Side-chain swaps in a minibinder for protoporphyrinogen IX dehydrogenase

The target is protoporphyrinogen IX dehydrogenase [quinone] from Pseudomonadota, an enzyme of heme biosynthesis. Its sequence, possibly a single domain, is: MAQKILFLYSTVDGHTRKICERLRQVIEREGHRVTVLSLEENPCVDLEAFDKIVIGASIRYGKYRPQVIQFINANARTLQRKPSAFFSVNVVARKPGKNGPQTNPYVRKMLKQISWRPARLAVFAGKIDYPRYGFWDRAIIRFIMWLTQGPTDPKTVVEFTDWQQVEAFGRVVSAM

The site includes a largely hydrophobic helical stretch from W136 to T148, a basic patch at R94, K95 and K98, and a loop carrying Y61. The binder has 68 residues and meets it with two helices. Every structure and outcome here comes from computer prediction, and none from an experiment.

The starting design is: HHHHRESLDDLDDRLFHQYDRYRYNRDRARERLAGAGGRRLRRAEAILRARLFINMRQVILQYIRANQ

This is the structural model for those sequences.
Amino acid sequence: MAQKILFLYSTVDGHTRKICERLRQVIEREGHRVTVLSLEENPCVDLEAFDKIVIGASIRYGKYRPQVIQFINANARTLQRKPSAFFSVNVVARKPGKNGPQTNPYVRKMLKQISWRPARLAVFAGKIDYPRYGFWDRAIIRFIMWLTQGPTDPKTVVEFTDWQQVEAFGRVVSAM
Amino acid sequence: HHHHRESLDDLDDRLFHQYDRYRYNRDRARERLAGAGGRRLRRAEAILRARLFINMRQVILQYIRANQ
Repeated sequence: MAQKILFLYSTVDGHTRKICERLRQVIEREGHRVTVLSLEENPCVDLEAFDKIVIGASIRYGKYRPQVIQFINANARTLQRKPSAFFSVNVVARKPGKNGPQTNPYVRKMLKQISWRPARLAVFAGKIDYPRYGFWDRAIIRFIMWLTQGPTDPKTVVEFTDWQQVEAFGRVVSAM
Repeated sequence: HHHHRESLDDLDDRLFHQYDRYRYNRDRARERLAGAGGRRLRRAEAILRARLFINMRQVILQYIRANQ
């Protein structure tokens, strides 16, 4: 009944970790035990010790980090055999038509690079955090947003994440 | 008809693609030049920004032409 669920994540700005923590809250409320580890710390973990495995990664530079791809391919047989899921975090997913795994270009590209086909896929919107950026990043992102009628206030964090969607995914992981 | 028009979402996607490539190249330059003088890194970053601005200009011009 109670299951052991492993979350492995790779994050750029901490937002993927925040999503993992919300997913843990939902899943542990269902009576399961969740372990959350960062792939950036090169964890020594026995995947066979877990009933379900979830990998979450944010996009950097139109790509997932090589560590994510390498880990998936090194463990593809175990990931494919066990109930498993992947979720992506990126700003493009804020848009209708880009918020699903079939329509998100980064997820499609990743699937060509790996031999694992996750049983469940999700794509979550990230955030724009203007106060965190250096001068040029802030200026360039504000310019792009201004041209495309997006948020430009340099004093704000704009979180595009649909937390109801995240929590629904947690329930999917619990039930898989 | 779709060949003649691009949406603001298409423009946004293409501009952020160029920005993502710029950030990738910038972060790799920061790794290569870690410990080097700050002047060399600033020059490398300025060159990368110039390339980004050129590429974004082309994306914007294509958008304008597609909607004329």

Is the L8M+F16L variant likely to gain or lose affinity for the target? Likely neither. On the binder's first helix, position 8 shifts from the target's Q149 to T148, while the smaller L16 keeps the target's I144 and M145 but loses I141. Both side chains remain hydrophobic, which may explain the tolerance. The starting design stays.

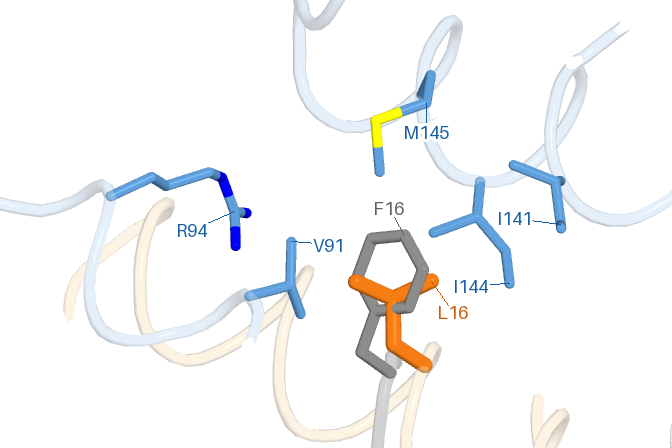
F16L near the target's I141, I144 and M145, with the old side chain gray, the new one orange and target residues blue. The close-ups each come from a single predicted structure, whose polar contacts are dashed; only those that persist from model to model count as bonds in the text.

Where does Y19F+D20Y land relative to the best design so far? Above it, by prediction, and both swaps are kept. On the first helix, F19 gives up tyrosine's hydrogen bond to the target's D137 but lies against D137, I140 and I141. Y20 retains aspartate's contact with the target's Y61 and adds G62. An aromatic ring plausibly covers this loop better than a small acid, though either swap could be responsible.

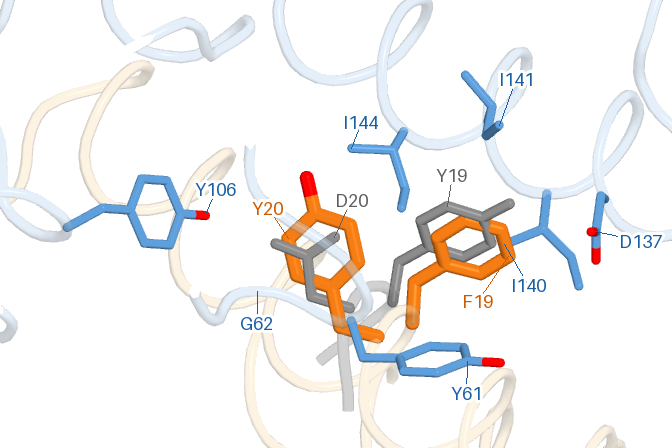
Y19F+D20Y with the target's Y61, G62, D137, I140 and I141.

How does E6M+L48I fare against the best design so far? It is predicted to fare better, and both swaps carry forward. Neither binder position, 6 in a loop or 48 on the second helix, touches the target steadily before or after, so the contacts do not explain the gain.

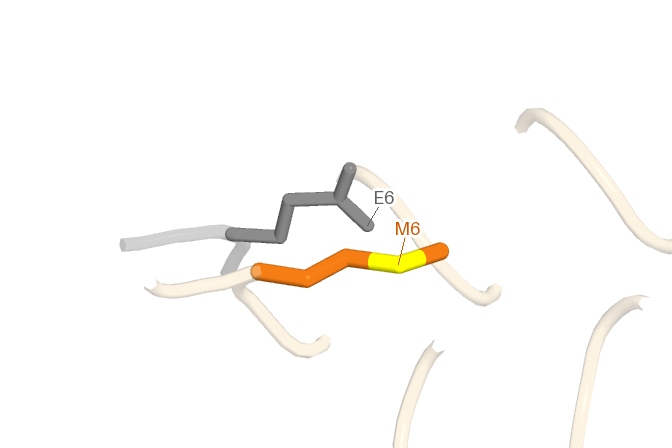
E6M, with no target residue close enough to be drawn.

Does F19Y+R21L hold on to the target more tightly? Seemingly not; its predicted grip loosens, and it is dropped. Binder position 21 has no steady contact either way. Y19 recovers its hydrogen bond to the target's D137, but the binder's R23 loses a salt bridge to that acid and its F53 leaves the target's I140. The hydroxyl may compete with R23.

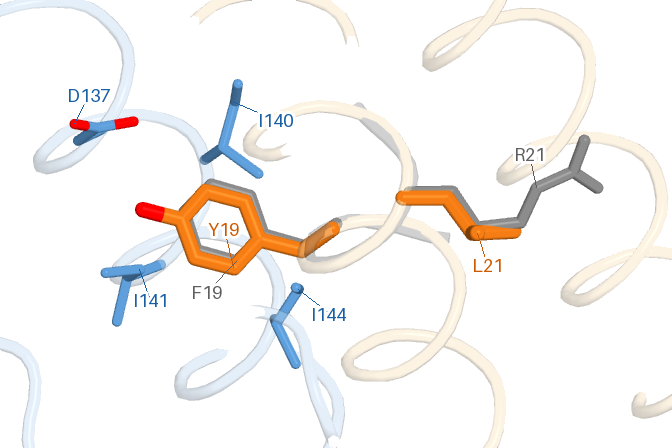
F19Y+R21L with the target's D137, I140, I141 and I144.

Is affinity likely to rise or fall with R49A+F53V? Likely to fall, so the pair is rejected. From the second helix, R49 and F53 both rest against the target's W136, and F53 also reaches I140. Alanine and valine make no steady contact, and are probably too short to cover the tryptophan.

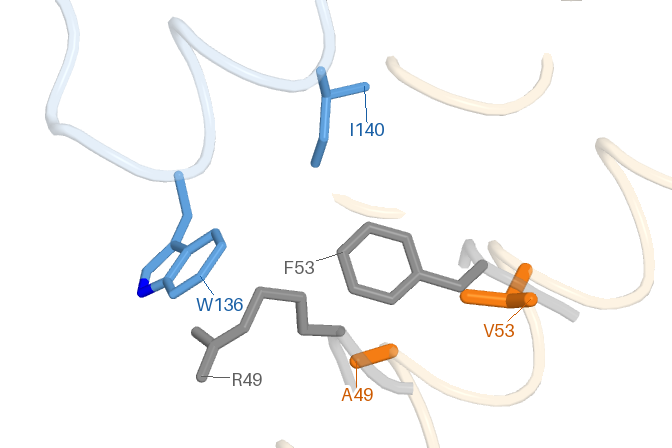
R49A+F53V with the target's W136 and I140.

Where does N25D rank against the best design so far? On par in the prediction, and it is not adopted. This first-helix position makes no steady target contact as an amide or an acid, so the new charge probably has little to act on.

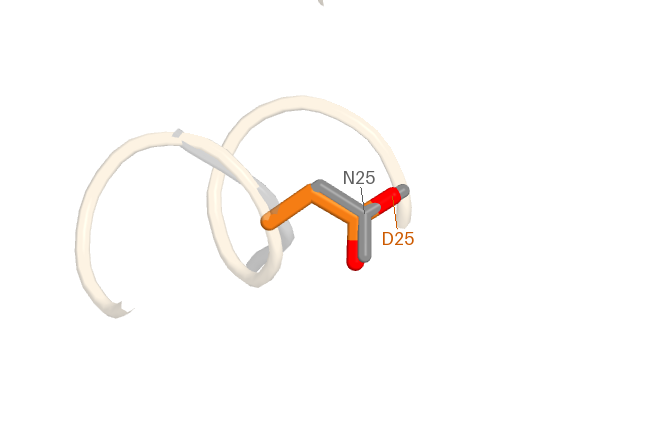
N25D, with no target residue within drawing range.

How does F19Y+Y24R compare with the best design so far? It is predicted to do worse and is discarded. The binder's R24 still touches the target's Y61, as tyrosine does. Y19 again hydrogen-bonds to the target's D137, and again the R23 salt bridge and the F53 contact with the target's I140 disappear. The repetition points toward the hydroxyl, although F19Y is never tested alone.

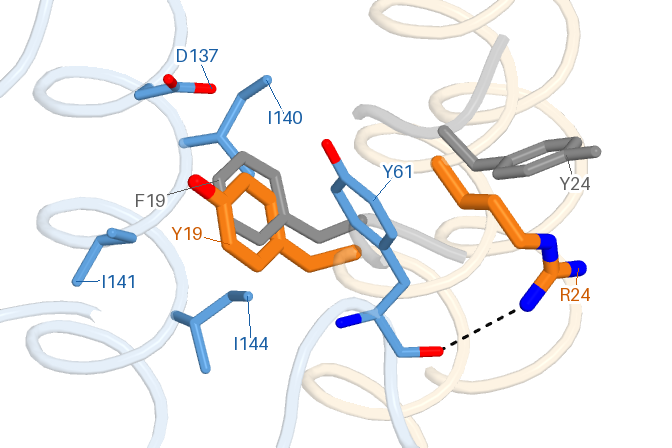
F19Y+Y24R with the target's Y61, D137, I140 and I141.

Does L41I tighten the binder's hold? Seemingly not; the modelled grip stays similar, and L41 remains. This second-helix position has no steady target contact with either of these similar hydrophobic side chains.

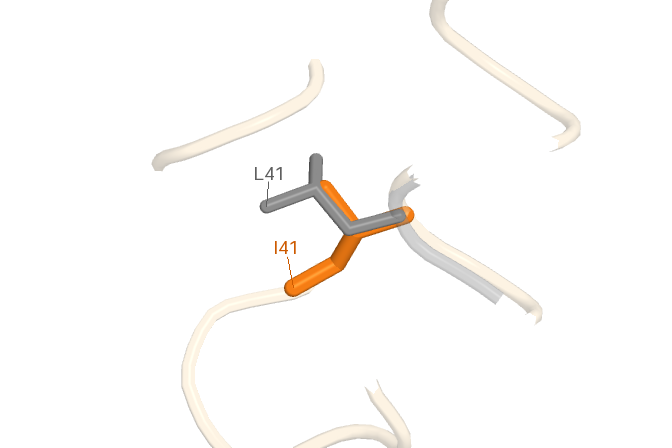
L41I, with no target residue near enough to appear.

Is L11H+D27N likely to gain or lose affinity? Likely to lose a great deal, and it is set aside. On the first helix, L11 leans on the target's T148, whereas the more polar histidine finds no steady partner. D27 hydrogen-bonds to the target's Y61, which the uncharged N27 only grazes. The binder's F16 also leaves the target's I141. Weakening both ends of the helix's contact face together may explain the size of the loss.

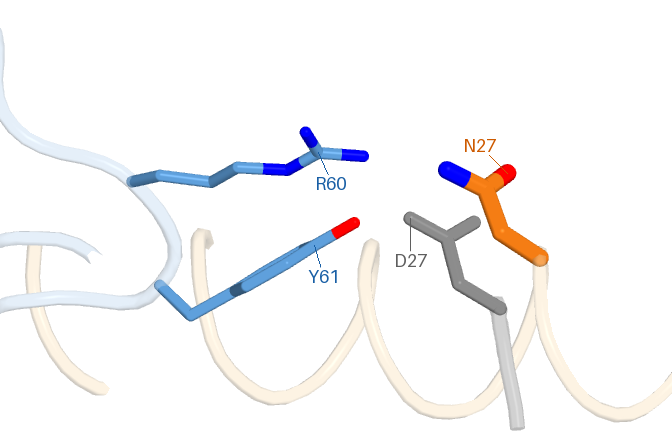
D27N beside the target's R60 and Y61.

Where does L11I+D12I land relative to the best design so far? About level, as computed, and neither swap is kept. The binder's I11 only brushes the target's T148. Next along the first helix, I12 trades aspartate's salt bridges with the target's R94 and K95 for contact with V92, while still touching T148. Hydrophobic contact may compensate for the lost charge pairing.

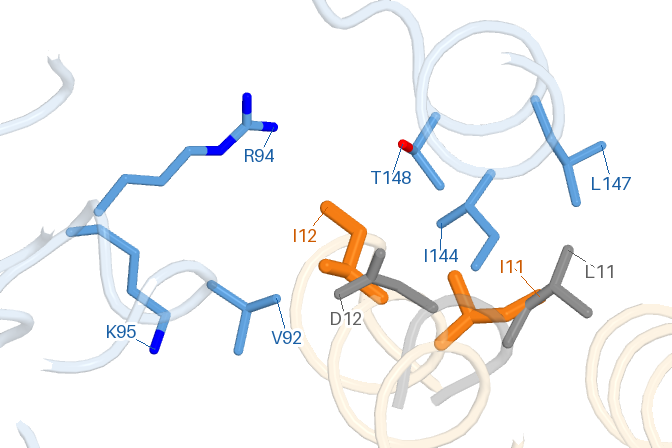
L11I+D12I with the target's V92, R94, K95 and T148.

How does D9A fare against the best design so far? Far better in the prediction, and it is carried forward. On the first helix, D9 lies against the target's K95, and alanine touches both K95 and K98. The binder's D12 loses its salt bridge to K95 but gains a hydrogen bond to the target's T148, and its D13 settles against the target's K98 and P105. Removing an acid beside lysines might seem costly, but small, helix-favoring alanine may let this end seat better.

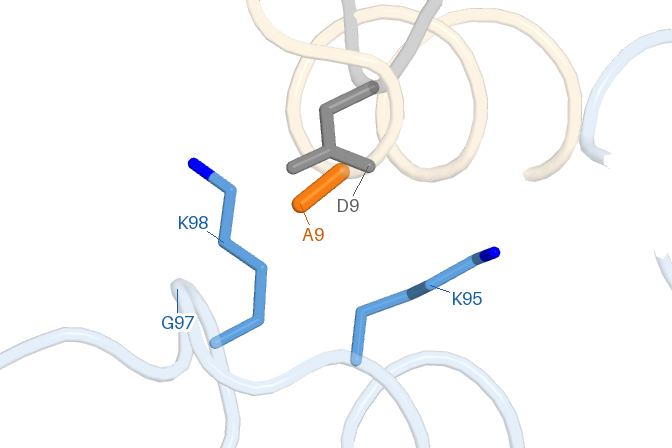
D9A beside the target's K95, G97 and K98.

Does R23K+Y24F grip the target more tightly? Seemingly not; the predicted hold is similar, so the pair is left out. Both first-helix positions still touch the target's Y61, though lysine lacks arginine's salt bridge to D137. That bridge and the hydroxyl at 24 look dispensable here, so losing the bridge may not by itself explain the F19Y variants.

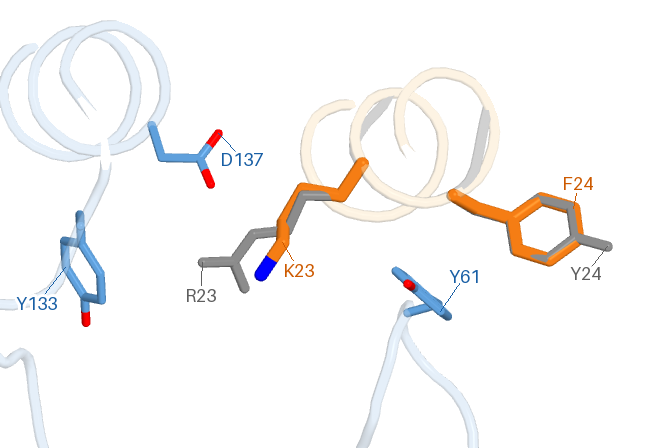
R23K+Y24F with the target's Y61, Y133 and D137.

Is D12E+F53Y likely to strengthen or weaken binding? Likely to weaken it, and it is rejected. The binder's longer E12 forms salt bridges to the target's R94 and K95 and reaches M145, but loses aspartate's hydrogen bond to T148. On the second helix, Y53 loses phenylalanine's contact with the target's W136. Either loss could outweigh the added charge pairing.

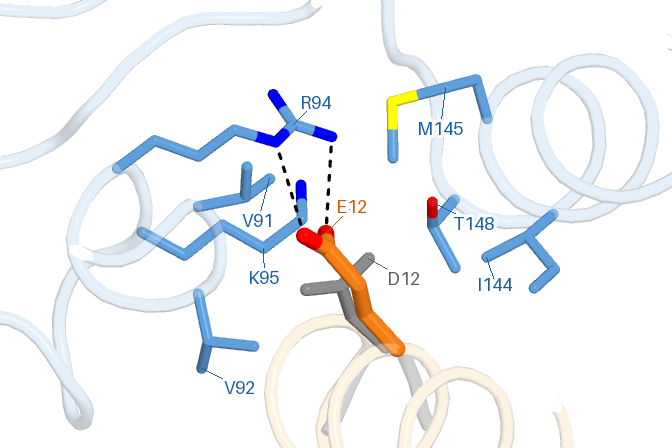
D12E with the target's R94, K95, M145 and T148.

Where does D12Q+R23Y stand against the best design so far? Far below it in the prediction, and it goes no further. The swaps remove the binder's charges facing the target's R94 and D137. The variant has no reliably modelled position on the target, so its contacts cannot be read. Other variants tolerate losing either salt bridge, which suggests that the combined loss or the new side chains are at fault.

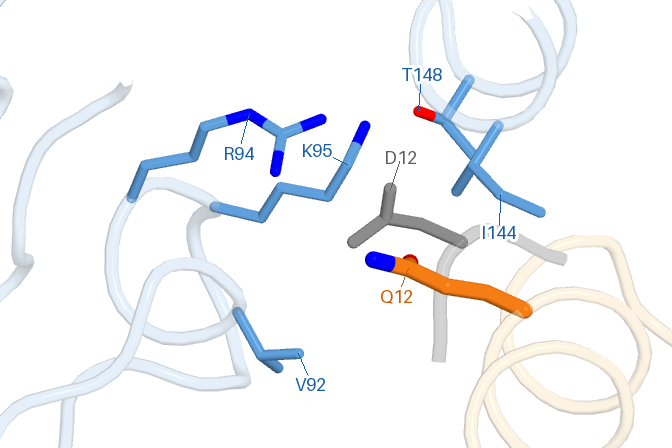
D12Q with the target's R94, K95 and T148.

How does L8F+D12W compare with the best design so far? It is predicted to do far worse and is dropped. The binder's F8 keeps the target's Q149 but loses T148. W12 spreads across the target's V91, V92, R94, K95, I144, M145 and T148 and hydrogen-bonds to the V92 backbone, giving up the R94 salt bridge and T148 hydrogen bond. Broader contact need not mean better fit, and the large rings may crowd this end of the helix.

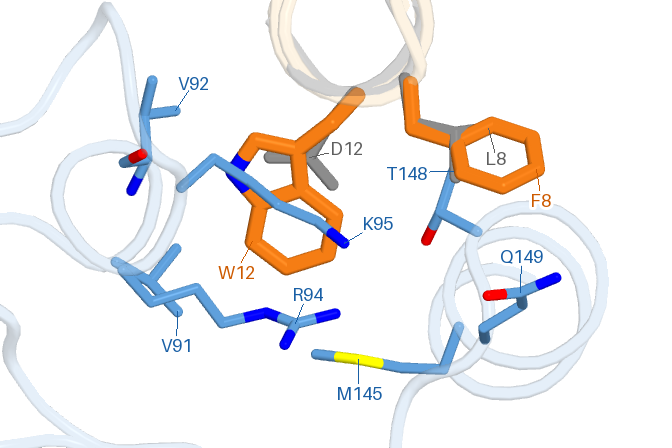
L8F+D12W with the target's V92, R94, K95, T148 and Q149.

Does D13E+Y20F hold the target more firmly? Seemingly not; its computed grip is much the same, and it is not retained. The binder's E13 keeps the salt bridge to the target's K98 and the contact with P105, but loses V92. F20 meets the target's I59, Y61, G62 and Y106 just as tyrosine does, suggesting that the ring matters more than its hydroxyl.

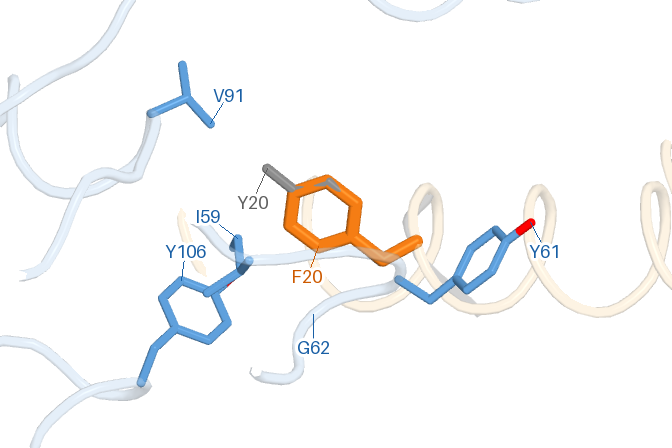
Y20F with the target's I59, Y61, G62 and Y106.

Is A9Q+F19R likely to gain or lose affinity? Likely to lose heavily, so it is discarded. No dependable bound arrangement emerges, leaving the new contacts unknown. Glutamine adds bulk where the binder's A9 meets the target's K95 and K98, and arginine brings charge where its F19 covers the target's hydrophobic I140 and I141. Either could disrupt the fit.

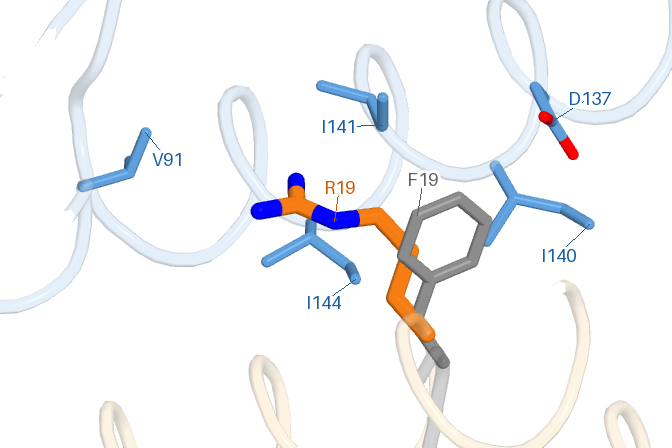
F19R, with the variant laid onto the earlier design's pose, near the target's D137, I140 and I141.

Where does R26L land relative to the best design so far? On par, as predicted, and R26 stays. Leucine at this first-helix position loses arginine's salt bridge to the target's D137 and makes no steady contact in return, so that bridge apparently contributes little.

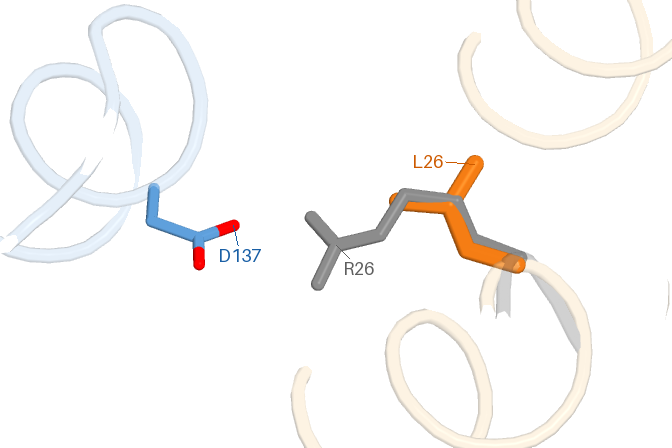
R26L near the target's D137.

The best design overall carries E6M+D9A+Y19F+D20Y+L48I. It is predicted to bind far better than the start, with a confidently modelled interface. Its sequence is: HHHHRMSLADLDDRLFHQFYRYRYNRDRARERLAGAGGRRLRRAEAIIRARLFINMRQVILQYIRANQ

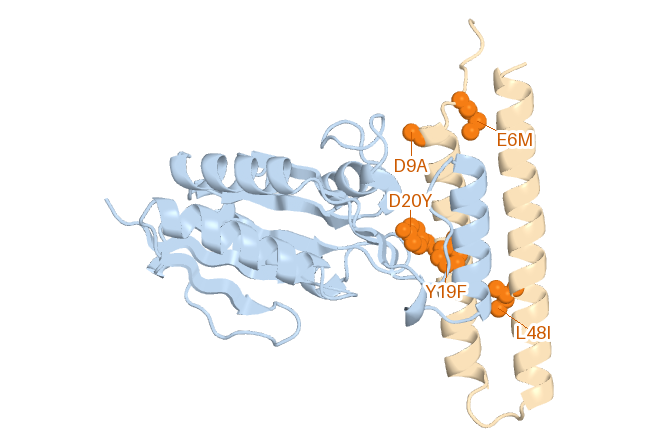
The whole final complex, with the target pale blue, the binder pale orange and side chains that differ from the start as orange spheres.

The predictions favor a binder that covers the target's W136 to T148 stretch with hydrophobic side chains: L11, L15, F16 and F19 from the first helix, and L52, F53, M56 and I60 from the second. They favor phenylalanine over tyrosine at binder position 19, aromatic rings at 20 and 24 and aspartate at 27 by the target's Y61, and enough reach at 49 and 53 to meet the target's W136. Facing the basic patch, they favor alanine at 9, the clearest single gain, with aspartate at 12 and either acid at 13, although isoleucine at 12 is tolerated in one pairing. The salt bridges from 23 and 26 each appear optional.

The predictions disfavor large rings at binder positions 8 and 12, short side chains at 49 and 53, histidine at 11 with asparagine at 27, glutamine at 12 with tyrosine at 23, and glutamine at 9 with arginine at 19. Each of these cautions comes from paired swaps, so it applies most firmly to the pair.